The site on this NERD domain-containing protein from Actinomycetes posed a mixed chemical problem. Where a helix met a stretch of sheet, leucines and a phenylalanine lay among acidic side chains, an arginine and a histidine, so a binder had to cover greasy surface without stranding polar groups away from water. All structures and binding effects here were computed, not measured, and may be mistaken.

Target sequence: MERRKHYWNGRWGRLARMDILVFEDAGTWVVEARDGGADGKSRWFELPDEDHALDCVRDLITLSKIDGWREL

Starting nanobody: EVQLVESGGGLVQPGGSLTLSCAASGFTITSYLMAWYRQAPGKKRELVAGVNLSGSAYYMDSVKGRFTISRDNAKNSVYLQMNSLRAEDTAVYYCAALGLLPDRPSYWGQGTLVTVSS

Predicted complex (target, then binder):
Amino acid sequence: MERRKHYWNGRWGRLARMDILVFEDAGTWVVEARDGGADGKSRWFELPDEDHALDCVRDLITLSKIDGWREL
Amino acid sequence: EVQLVESGGGLVQPGGSLTLSCAASGFTITSYLMAWYRQAPGKKRELVAGVNLSGSAYYMDSVKGRFTISRDNAKNSVYLQMNSLRAEDTAVYYCAALGLLPDRPSYWGQGTLVTVSS
């Protein structure tokens, strides 16, 4: 059983904060890209396994063009 | 105007083949995770296949070996080759562009009906 993962771009505030969360839901892997912190807007991605979910995370980070990402 | 337009659906016999096409206009698919979903009557919409930015494809178990997804960024299009079709593949098939850039929404097509029946 894989642990839930959480990445944060190191920025604060509704205009700058981004988070990426990884879940497993009944054998389906789900990535959430959240803009604007806890009350922000989310995009959701369904992936078939952890490897594709982490590929999705890498694409999200790369396309964000932000270099301060860290795993929480 | 942003659109995803699916085509290629129709009536086909079991064991037959169809190619679905999805053409995007008003945006480019290069920064999108592209996917096909399907919805059969009385069922929830389900992921069928997806393809990431590098062209790595993934499939639900029941279609592996029978379906092939591909993307052609130069033609701004995504395809689903469906072989060895079965009655349980009958559904409306939807193309989805899932936005990976922070300021880009996701888009969905209107769907194309695939009926597998003798």
């Amino acid at each position: 059983m894989e642990r839930r993962k959480h990445y944060w771009n190191g920025r604060w505030g509704r205009l700058a904060r981004m988070d990426i969360l990884v879940f497993e839901d009944a054998g389906t892997w789900v990535v959430e890209a959240r803009d604007g912190g806890a009350d922000g807007k989310s995009r959701w991605f369904e992936l078939p396994d952890e490897d594709h979910a982490l590929d999705c995370v890498r694409d999200l980070i790369t396309l964000s063009k932000i270099d301060g990402w860290r795993e929480l | 105007e942003v659109q995803l337009v699916e085509s290629g659906g129709g009536l086909v016999q079991p064991g037959g083949s169809l190619t679905l096409s999805c053409a995007a206009s008003g945006f480019t698919i290069t920064s999108y995770l592209m996917a096909w979903y399907r919805q059969a009557p009385g069922k929830k919409r389900e992921l069928v296949a997806g393809v990431n930015l590098s062209g790595s494809a993934y499939y639900m178990d029941s279609v592996k070996g029978r379906f092939t997804i591909s993307r052609d960024n130069a033609k701004n299009s995504v395809y689903l080759q469906m072989n060895s079709l079965r009655a349980e593949d009958t559904a409306v098939y939807y193309c989805a562009a899932l936005g990976l850039l922070p300021d880009r929404p996701s888009y969905w097509g209107q769907g194309t009906l695939v009926t597998v029946s003798s």

Numbering is sequential along each chain, not by an antibody scheme. Each design was made from the incumbent, the best design up to that point, and compared with it.

## Design 1: L100I

L100I altered a CDR3 leucine that lay against the target's Phe45, Leu60 and Leu63 and hydrogen-bonded through its backbone to Arg43. The design scored far below the incumbent and could not be placed reliably on the target. Branching nearer the backbone may have spoiled a close fit.

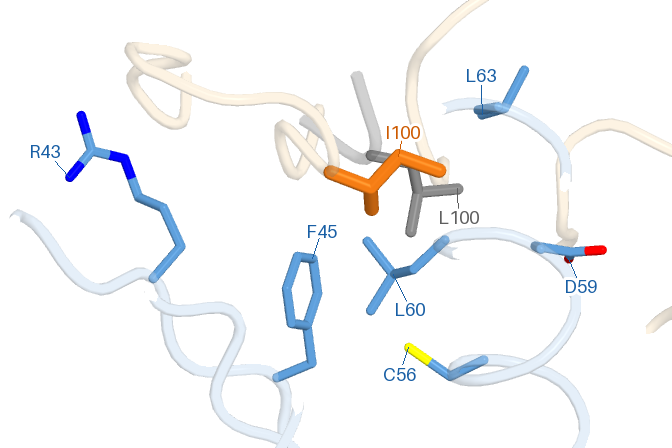
L100I near target Arg43, Phe45, Leu60 and Leu63, with the old side chain gray, the new one orange and target residues blue. Each close-up shows one of several predicted models, with close polar atoms joined by dashes; the text follows the consensus of the predictions, so the two can differ.

## Design 2: L98Y+P102D

In CDR3, L98Y+P102D replaced the residues touching target Phe45 and Met18, respectively. The pair was predicted to diminish binding greatly, and the pose became uncertain. Adding a hydroxyl and a charge at nonpolar contacts was plausibly costly, though neither mutation was tested alone.

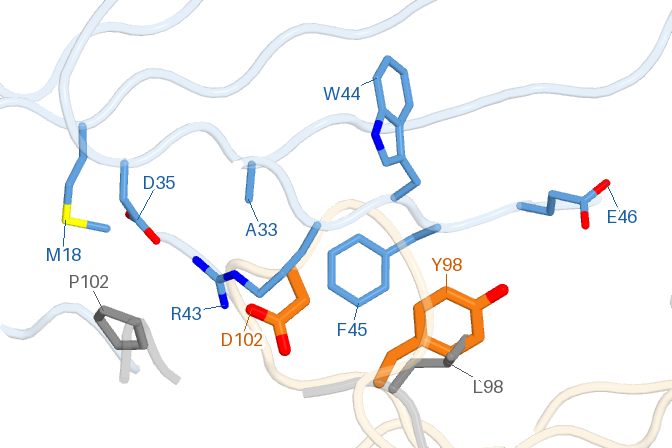
L98Y+P102D laid onto the incumbent's pose, near target Met18, Arg43 and Phe45.

## Design 3: L33W

L33W enlarged a CDR1 residue that only grazed target Phe45, Leu47 and Cys56. This design was expected to be a much weaker binder. No dependable complex emerged, perhaps because the space around the leucine was too small for an indole.

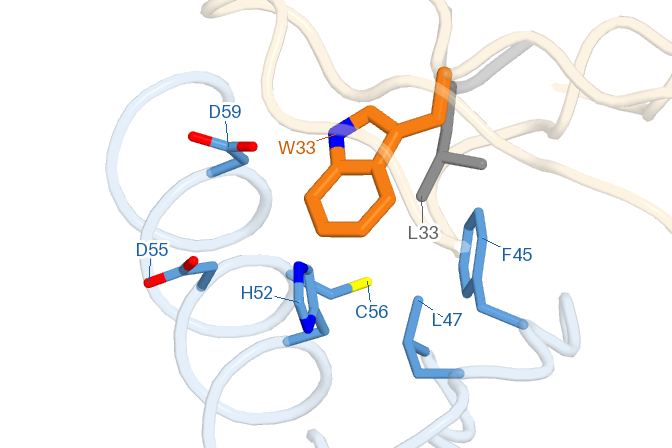
L33W superimposed on the incumbent's pose, beside target Phe45, Leu47 and Cys56.

## Design 4: L53W+L100S

L53W+L100S changed the CDR2 leucine resting on target Asp59 and the CDR3 leucine covering target Phe45, Leu60 and Leu63. It scored far below the incumbent, with no settled binding mode. Serine probably left the hydrophobic patch poorly covered, but the tryptophan could also have contributed.

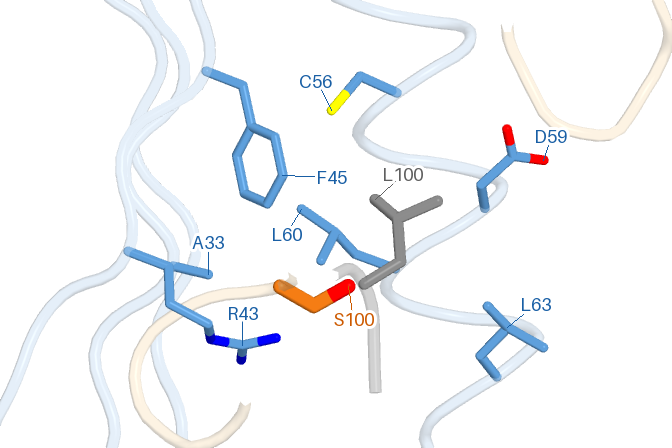
L100S overlaid on the incumbent's pose, facing target Phe45, Leu60 and Leu63.

## Design 5: L33I+L101M

L33I+L101M reshaped the light CDR1 contact at position 33 and replaced CDR3 Leu101, which touched target Leu63 and made a backbone hydrogen bond to Arg43. Together they were predicted to diminish binding, though less severely than the preceding designs. The pose was unreliable. Since both positions stayed hydrophobic, shape seemed the likelier problem.

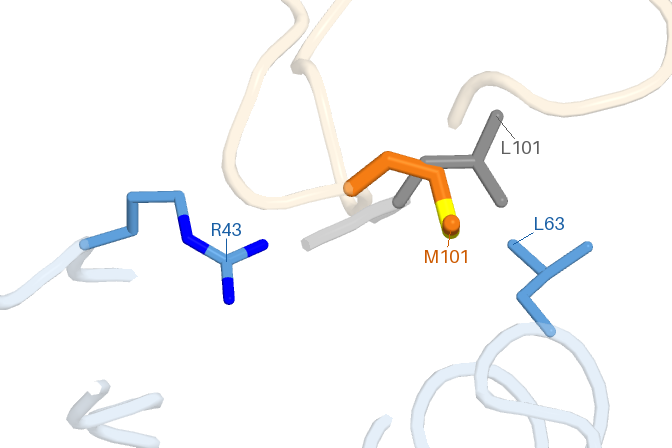
L101M beside target Arg43 and Leu63.

## Design 6: Y58Q+L100W

Y58Q+L100W removed a CDR2 ring lying against target Leu47, Pro48 and His52, and enlarged the CDR3 residue over target Phe45, Leu60 and Leu63. A much weaker binder was expected, and no convincing arrangement was found. Lost aromatic surface, crowding by tryptophan, or both could have been responsible.

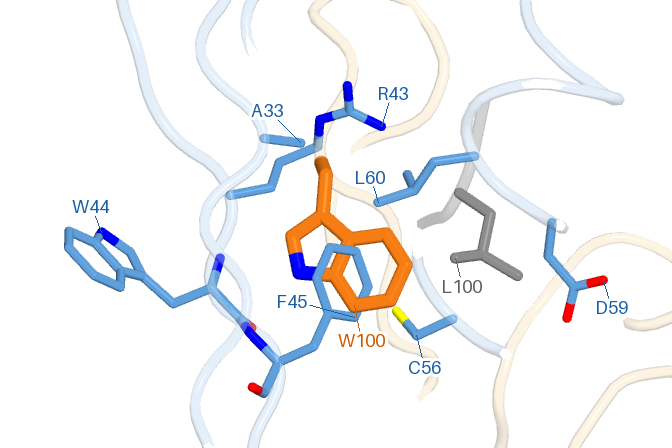
L100W laid onto the incumbent's pose, near target Arg43, Phe45 and Leu60.

## Design 7: S31W+Y58Q

S31W+Y58Q combined the loss of that same tyrosine with a change to CDR1 Ser31, which brushed target Leu63. The design scored far below the incumbent, and its placement was doubtful. Two poor results with Y58Q suggested that the ring mattered, although each included a new tryptophan.

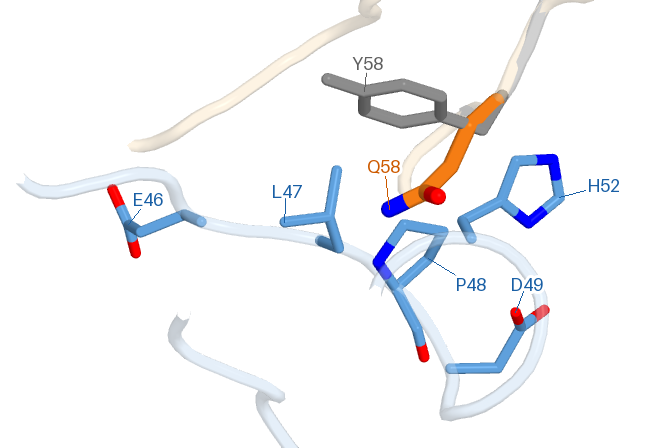
Y58Q superimposed on the incumbent's pose, beside target Leu47, Pro48 and His52.

## Design 8: L98F+L100I

L98F+L100I exchanged both CDR3 leucines that met target Phe45. It was predicted to diminish binding sharply and gave no trustworthy pose. L100I had done similar harm alone, so little could be inferred about the phenylalanine except that it offered no rescue.

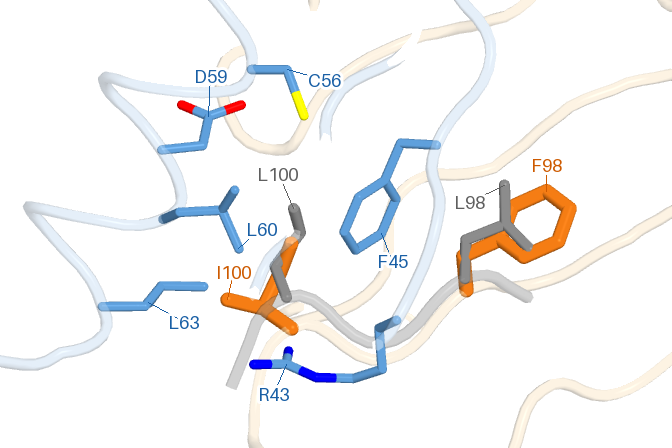
L98F+L100I near target Phe45, Leu60 and Leu63.

## Design 9: L53F

L53F put a ring where the CDR2 leucine leaned on target Asp59. The result was expected to be a far weaker binder. Its contacts could not be assigned with confidence, but a broad, rigid ring may have fitted poorly against the helix and its carboxylate.

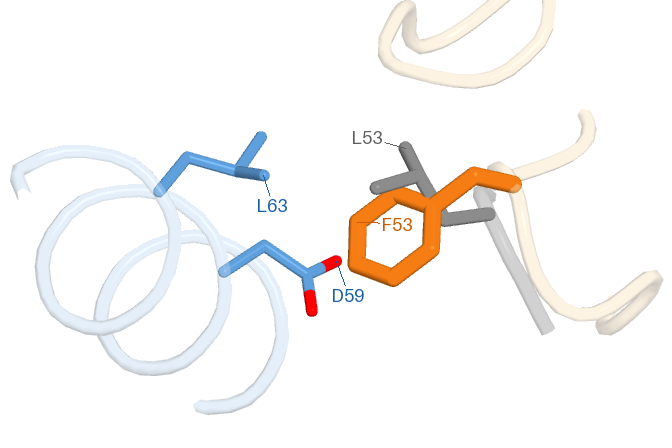
L53F overlaid on the incumbent's pose, next to target Asp59 and Leu63.

## Design 10: N52H

N52H replaced a CDR2 asparagine that scarcely reached target Asp55 and Asp59. The mutation was predicted to boost binding, and this design became the incumbent. The new histidine hydrogen-bonded to the target's own His52 and nestled against that residue, Asp55 and Cys56. The imidazole probably filled spare room while supplying a polar partner.

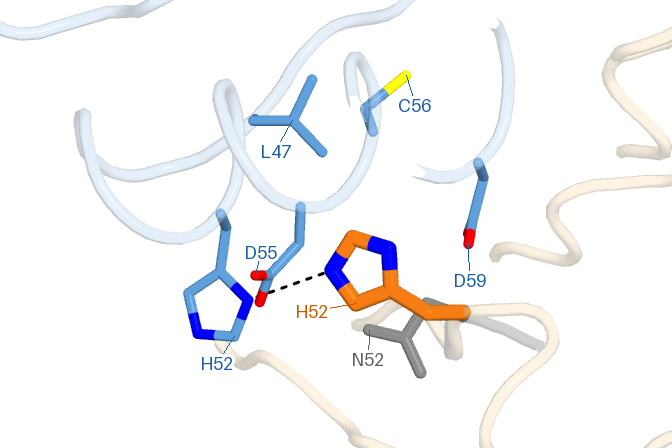
N52H among target His52, Asp55, Cys56 and Asp59.

## Design 11: R104W

With N52H carried forward, R104W changed a CDR3 arginine in marginal contact with target Arg43. It scored below the incumbent. The tryptophan found no lasting partner, although binder Ser31 gained contact with target Leu63, and binder Pro102 with target Asp35. These gains did not explain the decline; trading a charge for an unburied aromatic may have contributed.

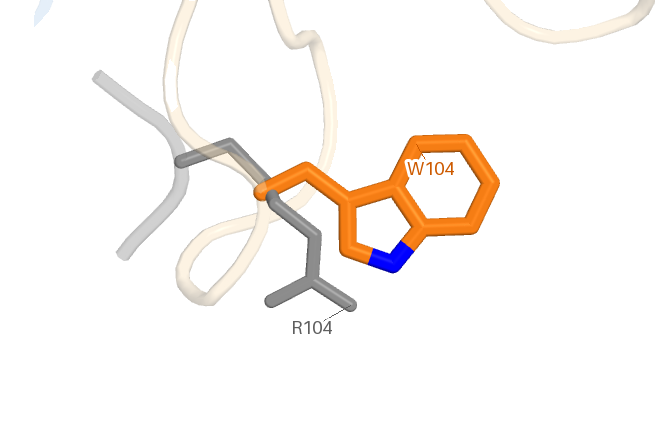
R104W, with no target residue close enough to be drawn.

## Design 12: H52L

H52L replaced the binder histidine that engaged target His52, Asp55 and Cys56. This was expected to be a much weaker binder. Leucine still touched Asp55 and Cys56 but lost both the hydrogen bond and the packing with target His52. The backbone bond from binder Gly99 to target Arg43 also disappeared. Hydrophobic bulk apparently could not substitute for the polar ring.

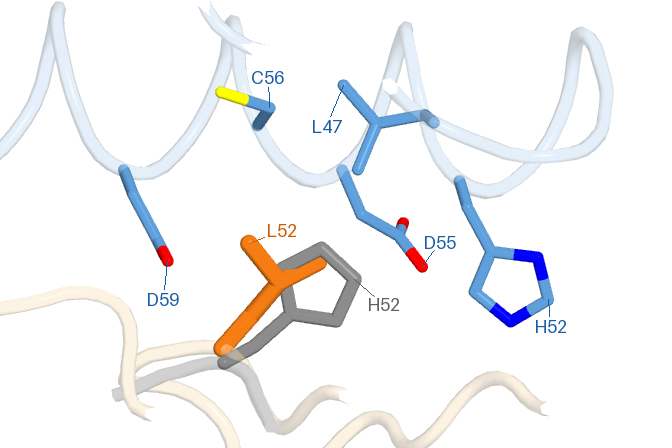
H52L facing target His52, Asp55 and Cys56.

## Design 13: R104T

R104T shortened the CDR3 residue that skimmed target Arg43. It scored about level with the incumbent and was not kept. Threonine remained just as peripheral. Binder Asp103 gained a backbone hydrogen bond to target Asp35, while binder His52 lost touch with target Cys56. The charge at position 104 thus appeared dispensable.

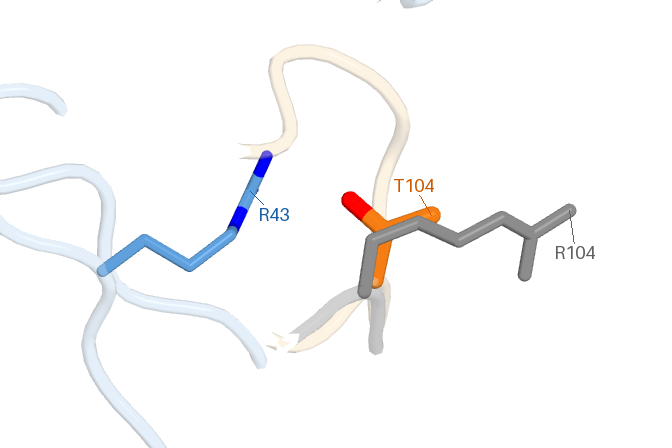
R104T near target Arg43.

## Design 14: A57G+G99A

A57G+G99A removed a methyl group from CDR2, at the fringe of target His52, and added one to CDR3, where the glycine backbone bonded to target Arg43. The pair was predicted to boost binding greatly and joined N52H in the new incumbent.

Both positions kept their earlier contacts. Binder Leu33 now settled against target Phe45, while binder His52 lost contact with target Cys56, shifts that hardly explained so large a gain. Alanine may have stiffened CDR3, or glycine relaxed CDR2, but neither mutation was isolated.

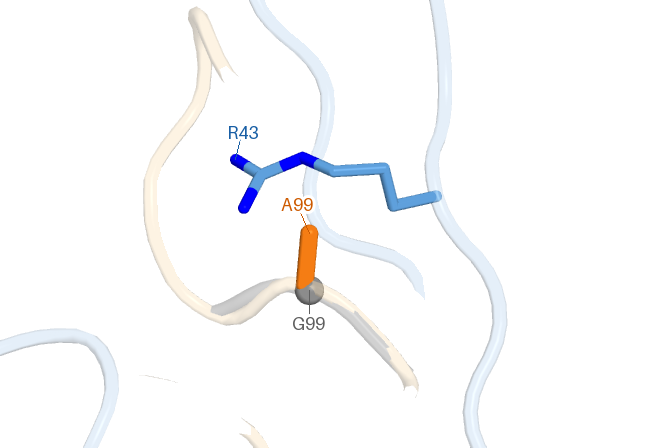
G99A beside target Arg43.

## Design 15: S56R

S56R lengthened a CDR2 serine that lightly touched target His52. Predicted binding was essentially unchanged, and the incumbent stayed. The arginine formed salt bridges with target Asp51 and Asp55 and lay along target His52, while binder His52 regained target Cys56. The cost of desolvating and ordering a flexible, charged side chain may have cancelled the benefit.

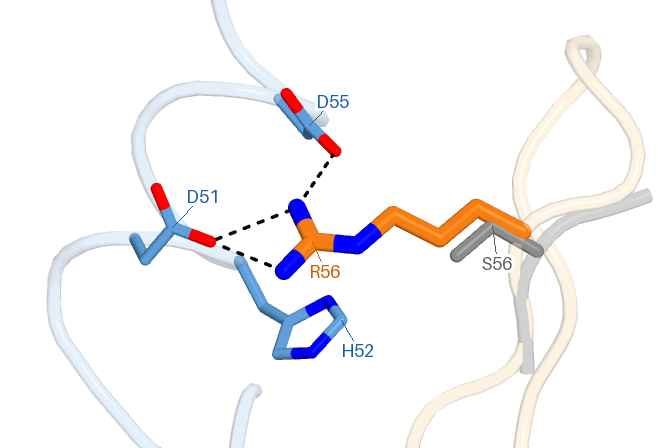
S56R with target Asp51, His52 and Asp55.

## Design 16: S56R+P105N

S56R+P105N revisited that serine near target His52 and also replaced a CDR3 proline with no persistent target contact. The design scored about even with the incumbent and was set aside. The arginine made the same salt bridges, and the asparagine found no steady partner, suggesting that neither position was limiting.

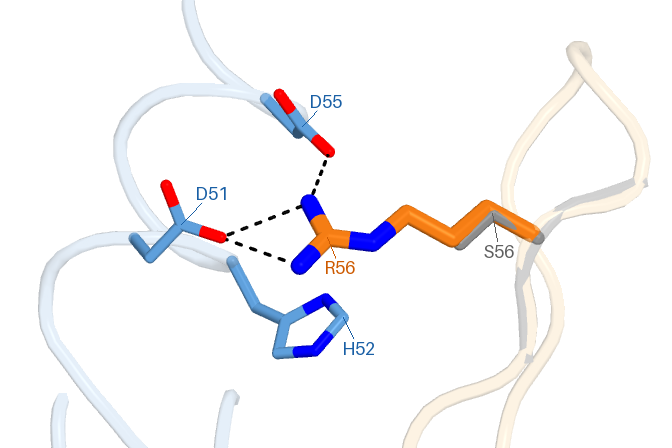
S56R in the double mutant, near target Asp51, His52 and Asp55.

## What the target wanted

The best design was Design 14, carrying N52H+A57G+G99A. It was expected to be a much stronger binder than the starting nanobody, and its interface was modelled with confidence.

Final sequence: EVQLVESGGGLVQPGGSLTLSCAASGFTITSYLMAWYRQAPGKKRELVAGVHLSGSGYYMDSVKGRFTISRDNAKNSVYLQMNSLRAEDTAVYYCAALALLPDRPSYWGQGTLVTVSS

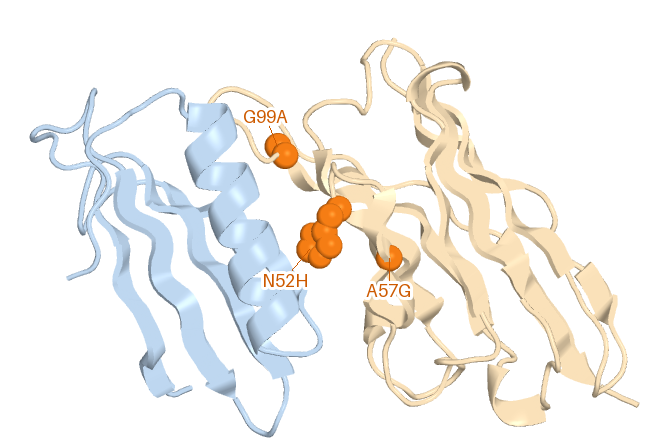
The final complex, with the target pale blue, the binder pale orange and the side chains changed by N52H+A57G+G99A as orange spheres.

The predictions favored a CDR3 whose backbone at positions 99 to 101 hydrogen-bonded to target Arg43, with leucines at 98, 100 and 101 covering target Phe45, Leu60 and Leu63. At position 100, even isoleucine was disfavored. Binder Leu33 and Leu53 extended this cover, while framework Leu47 and Met60 met target Glu46 and Pro48.

In CDR2, they favored a hydrogen-bonding histidine at 52 opposite target His52 and, less certainly, tyrosine at 58 over target Leu47 and Pro48. Binder Gly57 and Ala99 were supported only as a pair.

They argued against aromatic bulk at binder positions 33, 53 and 104, and against leucine at 52. Extra salt bridges from position 56 brought no predicted gain, so added contacts alone were a poor guide to a better design.